# Shaping a minibinder against an aminoglycoside acetyltransferase

The surface covered by this 80-residue helical binder consisted mostly of loops, mixing aromatic and aliphatic side chains with aspartates and asparagines. It belonged to aminoglycoside 6'-N-acetyltransferase from Companilactobacillus, possibly just one domain of that protein.

Target sequence: MPKMAEALLVIDMQKALQYSYNFNDLINNINHRIDEYRQANLPIIFIQHHDQDLERDSDLWQLSDKLDRKDDDRIVEKTHPNAFYKTDLEKVLKDNGIKTIEICGAQTEYCCNATIIMAHGLGYKIIMEHDMTTTFDNNYMIAENTISFFENIWDQKYVTFQ

Starting binder: DDPLDEELKRQADELADKMEPAELKRAFYRIVAQVTADEARERGNPRAGGIPDHWRFARRLARVMAHIDRLLAEREAARQ

All structures and binding effects here came from computation, and none was measured. Binder helix 3 supplied most contacts, helped by helix 2 and the loop between them. Each mutant was built on the current lead and compared with it. Changes always refer to the binder, and target residues are labelled as such.

## 1. R59Y + A66F + D69W

I'd call R59Y + A66F + D69W a heavy loser for predicted binding. In helix 3, R59 had formed a salt bridge with target D53, while A66 and D69 had hydrogen-bonded to target Y19. With aromatics there, no reliable pose emerged, perhaps through lost charge pairing or added bulk.

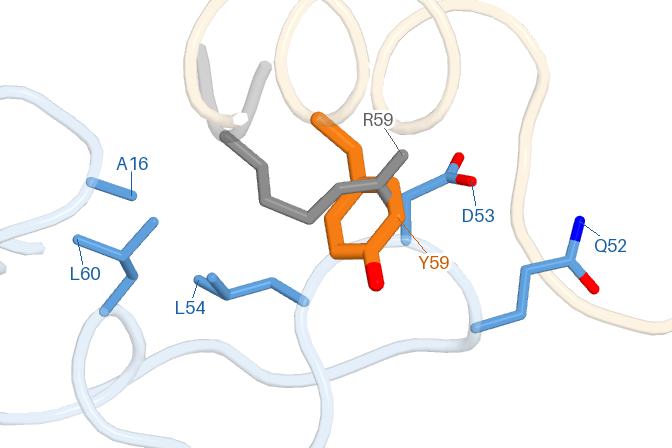
R59Y overlaid on the lead's pose near target D53 and L54, with the old side chain gray, the new one orange and target residues blue. In every panel, a dashed line is a polar contact in that particular model; the description keeps to bonds found in a majority of the models.

## 2. F57L + A58V + A62S + A66K

According to the prediction, F57L + A58V + A62S + A66K made the binder much worse at holding the target. V58 reached target A16 and L17, but L57 lost target F136, and both S62 and D69 let go of target Y19. The new packing apparently did not compensate.

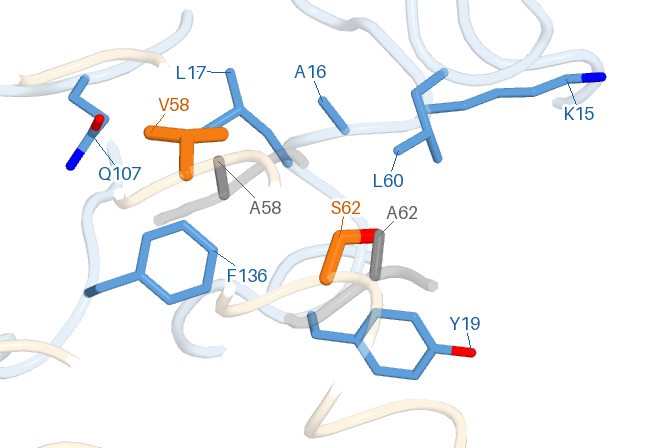
A62S and A58V beside target A16, L17, L60 and F136.

## 3. G50Y + I51Y + P52I + R59K

The computed call for G50Y + I51Y + P52I + R59K was that binding stayed roughly flat. The loop tyrosines spread over target D137 to Y140, while I52, like the proline, only grazed target Y110. K59 lost the salt bridge to target D53 but kept the backbone hydrogen bond. Gains and losses may have cancelled, and the lead stayed.

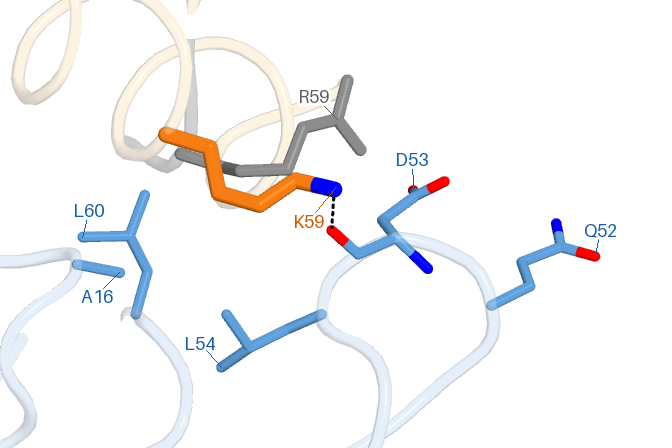
R59K near target D53, L54 and L60.

## 4. R56Q + F57Y + R59D + A62K

Predicted binding under R56Q + F57Y + R59D + A62K was severely impaired. No dependable pose remained. Both arginines had paired with target D53, which D59 would probably repel, and K62 put a long, charged chain where alanine had nestled against target A16, Y19 and L60.

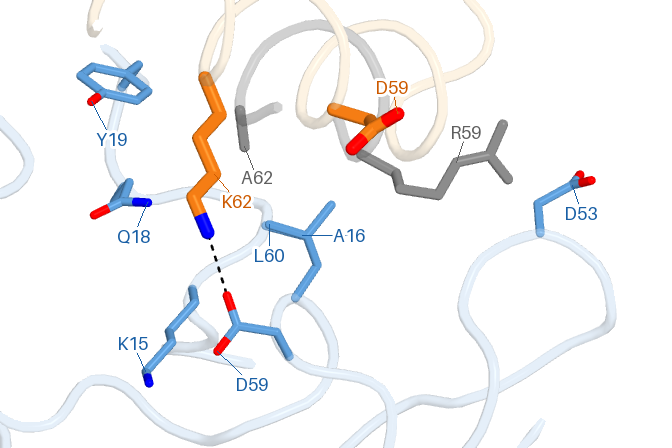
A62K and R59D near target Y19, D53 and L60.

## 5. F57Y + A62V + R63L

Grafting F57Y + A62V + R63L onto the current lead loosened its modelled grip. Y57 still lay against target F136 and V62 added target Q18, but L63 lost the arginine's contact with target L60. Binder Y29 also moved from target F136 and D137 to the backbone of target Y19.

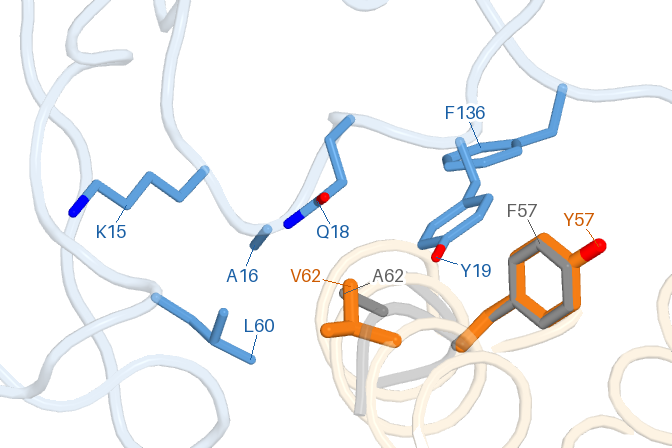
A62V and F57Y beside target A16, Q18, Y19 and F136.

## 6. Y29L + G50E + A62D

I'd call Y29L + G50E + A62D a major loser in the prediction, which gave no trustworthy pose. Helix 2 gave up the ring that had rested on target F136 and D137, and the loop lost a flexible glycine bonded to target N139. Burying D62 against nonpolar target A16 and L60 was probably costly too.

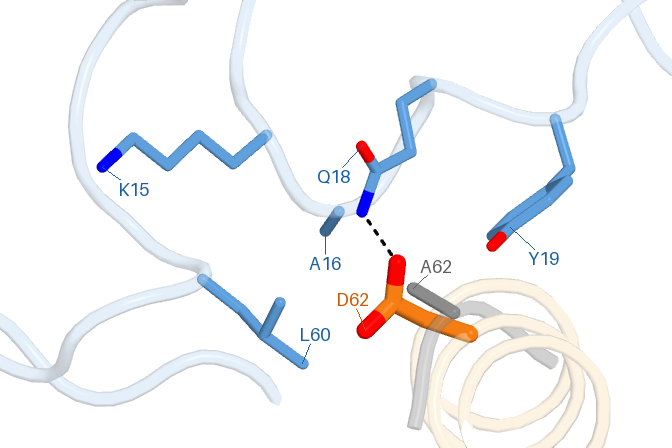
A62D near target A16, Y19 and L60.

## 7. F57I + A62Q + R63Y + A66G

The prediction had F57I + A62Q + R63Y + A66G holding the target far worse. I57 kept target F136, and Q62 gained hydrogen bonds to target A16 and Q18. However, Y63 left target L60, G66 scarcely reached target Y19, and R59 lost its backbone bond to target D53. Glycine may also have weakened the helix.

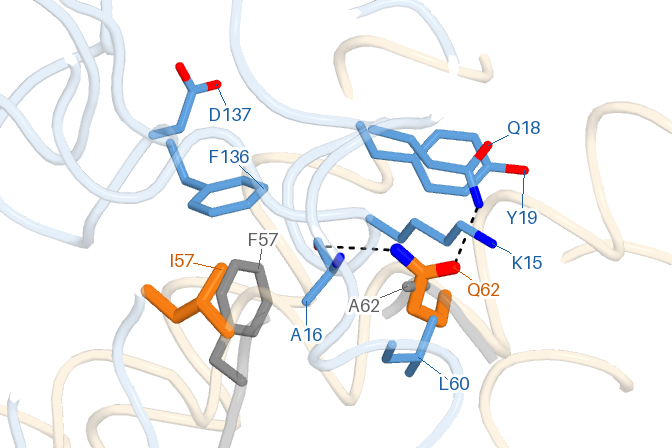
A62Q and F57I beside target A16, Q18 and F136.

## 8. W55L + R56E + R59Y + L61I

For W55L + R56E + R59Y + L61I, the computed call was binding sharply down, with no credible pose. W55 had sat among target D12, L17, H49 and L54, hydrogen-bonding to the histidine, which leucine's side chain cannot do. Both arginines facing target D53 also disappeared, so blame could not be assigned.

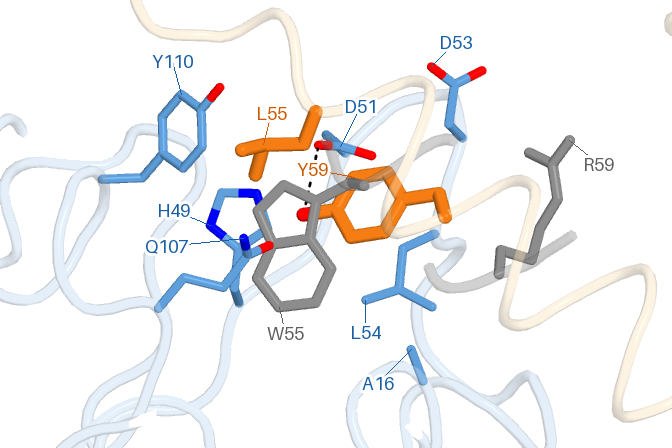
W55L and R59Y near target H49, D53 and L54.

## 9. R56N + F57Y + A58S + A62G

Modelled binding under R56N + F57Y + A58S + A62G was badly impaired, and the pose became uncertain. N56 could not supply a salt bridge to target D53. Serine and glycine replaced helix-favoring alanines facing target F136 and A16, plausibly weakening both helix and packing.

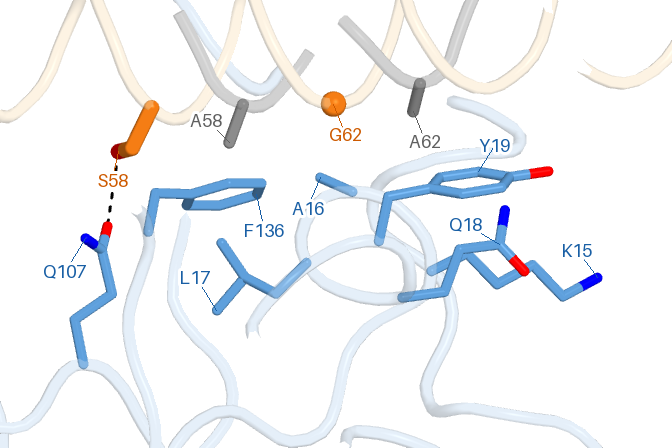
A58S and A62G near target A16, Y19 and F136.

## 10. Y29E + I51F + R63H

Adding Y29E + I51F + R63H left the predicted grip about unchanged, and the lead stayed. F51 and H63 preserved packing on target Y140 and L60, respectively. E29 traded the tyrosine's contacts for a like charge near target D137, and the contacts did not explain why that was tolerated.

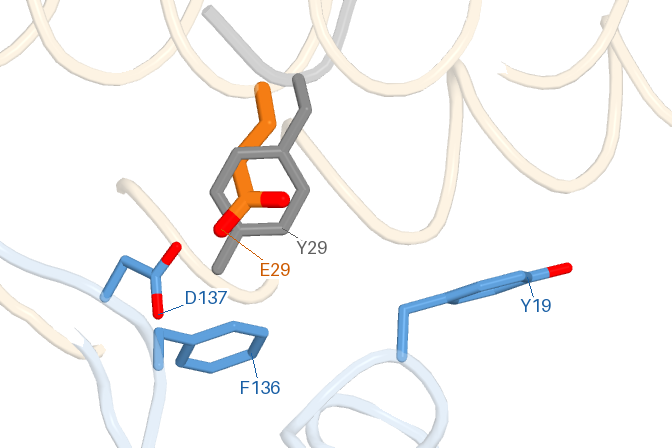
Y29E near target F136 and D137.

## 11. Y29Q + F57P + A58I

I'd call Y29Q + F57P + A58I a loser for expected binding. Q29 retained the tyrosine's contacts and I58 added target A16 and L17, but P57 lost target F136 and A62 lost target Y19. Proline, lacking a backbone NH, may also have strained helix 3.

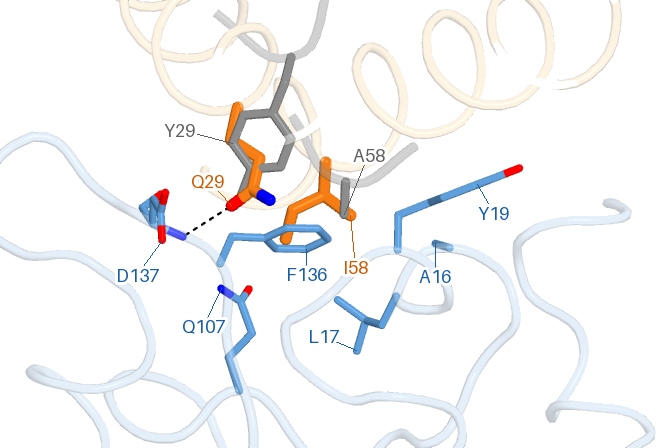
Y29Q and A58I beside target A16, L17, F136 and D137.

## 12. I51V + F57Y + A66R

According to the prediction, I51V + F57Y + A66R made the binder better at holding the target. R66 lay against target Y19 and formed a salt bridge with target D59, a plausible source of the gain. V51 lost target Y140, Y57 kept target F136, and Y29 shifted as in mutant 5. This became the current lead.

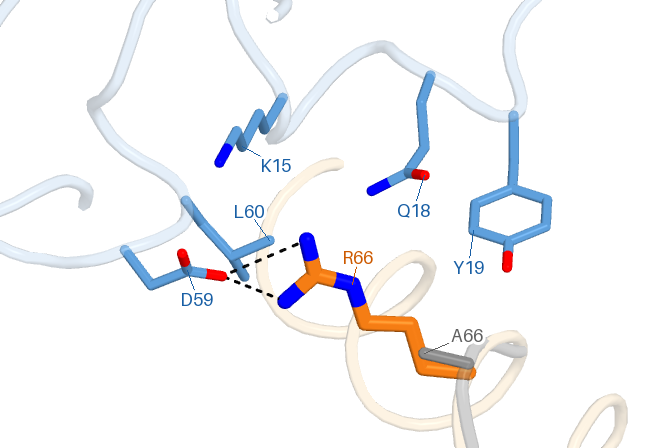
A66R beside target Y19 and D59.

## 13. G49Y + A62L + R66Y

The modelled call for G49Y + A62L + R66Y was binding steeply down. No convincing pose was found. Y66 could not keep the salt bridge to target D59, L62 may have crowded target A16 and L60, and Y49 replaced a loop glycine that had merely brushed target N139.

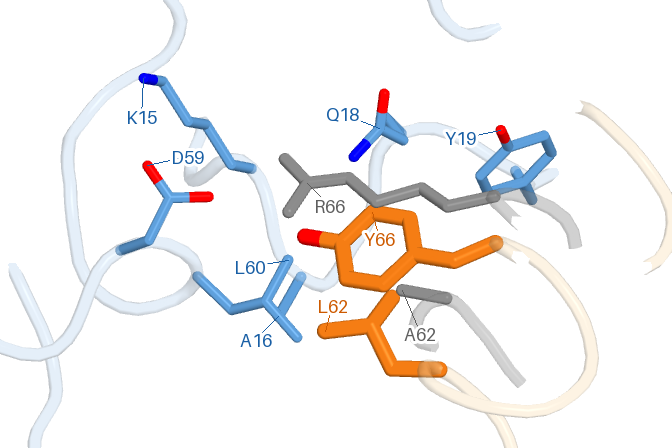
A62L and R66Y overlaid on the lead's pose near target A16, Y19, D59 and L60.

## 14. A33F + D53P + H54Q + Y57F

Predicted binding under A33F + D53P + H54Q + Y57F was improved. F33 extended helix 2's reach to target N138 and N139, and Q54 hydrogen-bonded to target Q107 while keeping target Y110. Replacing binder D53 removed a like charge beside target D53. With F57 restored, Y29 returned to target F136 and D137. Any of these could have helped, and all were carried forward.

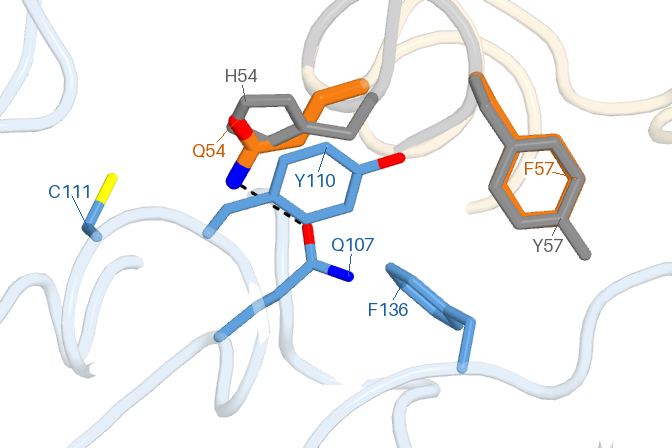
H54Q and Y57F beside target Q107, Y110 and F136.

## 15. A16V + A37L + L61H

Grafting A16V + A37L + L61H onto the current lead weakened its computed grip. V16 in helix 1 made no lasting contact, and L37 in helix 2 only skimmed target N139. H61 exchanged target F136 for Y19, and R66 lost its backbone bond to that tyrosine. Losing leucine's nonpolar packing was a plausible cost.

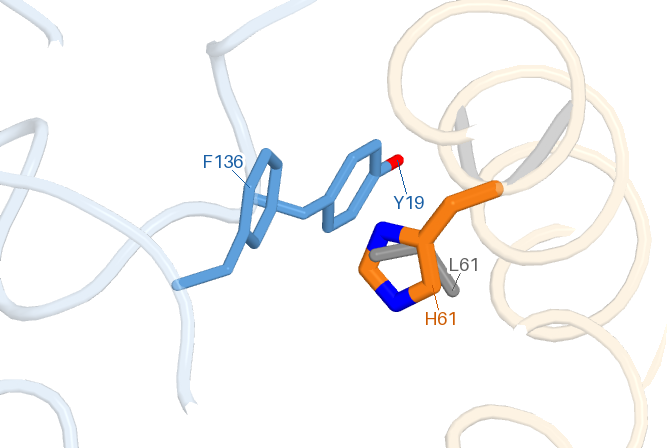
L61H near target Y19 and F136.

## 16. V51H + L61H + R66Q

I'd call V51H + L61H + R66Q a loser for modelled binding. H51 added a hydrogen bond to target N139, but neutral Q66 gave up the salt bridge to target D59. H61 again left target F136, as did A58. Those losses apparently outweighed the loop's gain.

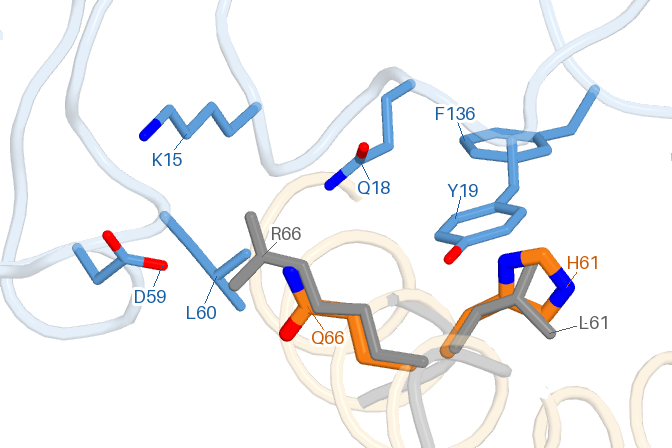
R66Q and L61H near target Y19, D59 and F136.

## 17. L61F + A62Q + M65E

By the prediction, L61F + A62Q + M65E made the binder far worse at holding the target, leaving no reliable pose. F61 and Q62 added bulk where the lead had met target F136, A16 and L60. E65 put charge where methionine had rested on target Y19, probably a poor match for that ring.

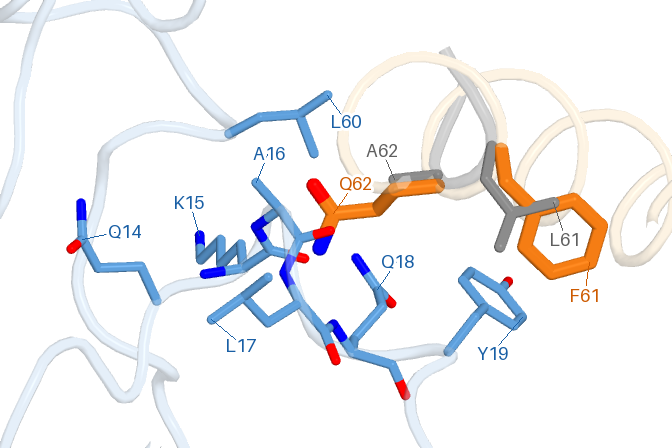
A62Q and L61F overlaid on the lead's pose near target A16, Y19 and L60.

## What the predictions favored

Mutant 14 was the best design, with a confidently modelled interface and better predicted binding than the start. It carried A33F + I51V + D53P + H54Q + A66R.

Final binder: DDPLDEELKRQADELADKMEPAELKRAFYRIVFQVTADEARERGNPRAGGVPPQWRFARRLARVMRHIDRLLAEREAARQ

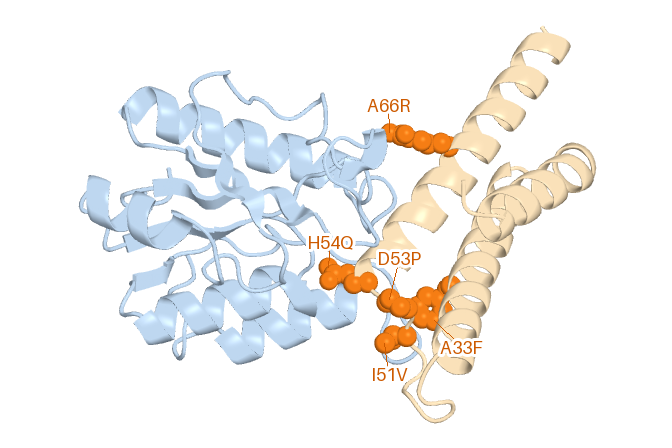
The final complex, with the target pale blue, the binder pale orange and side chains that differ from the start as orange spheres.

Because changes always came in groups, preferences at single positions remained inferences. The predictions favored a nonpolar core on helix 3: W55 against target L17 and H49, F57 and L61 on target F136, small alanines at 58 and 62, and M65 on target Y19. Around it, they favored positive side chains at 56 and 59 facing target D53, and arginine at 66 reaching target D59. The best design also placed Q54 on target Q107 and F33 on target N138 and N139, with no acid at binder position 53.

Positions 29 and 51 tolerated variety. The predictions argued against replacing A58, L61 or A62, removing the positive charges facing target aspartates, or introducing glycine or proline within helix 3, since every mutant that did so fared worse.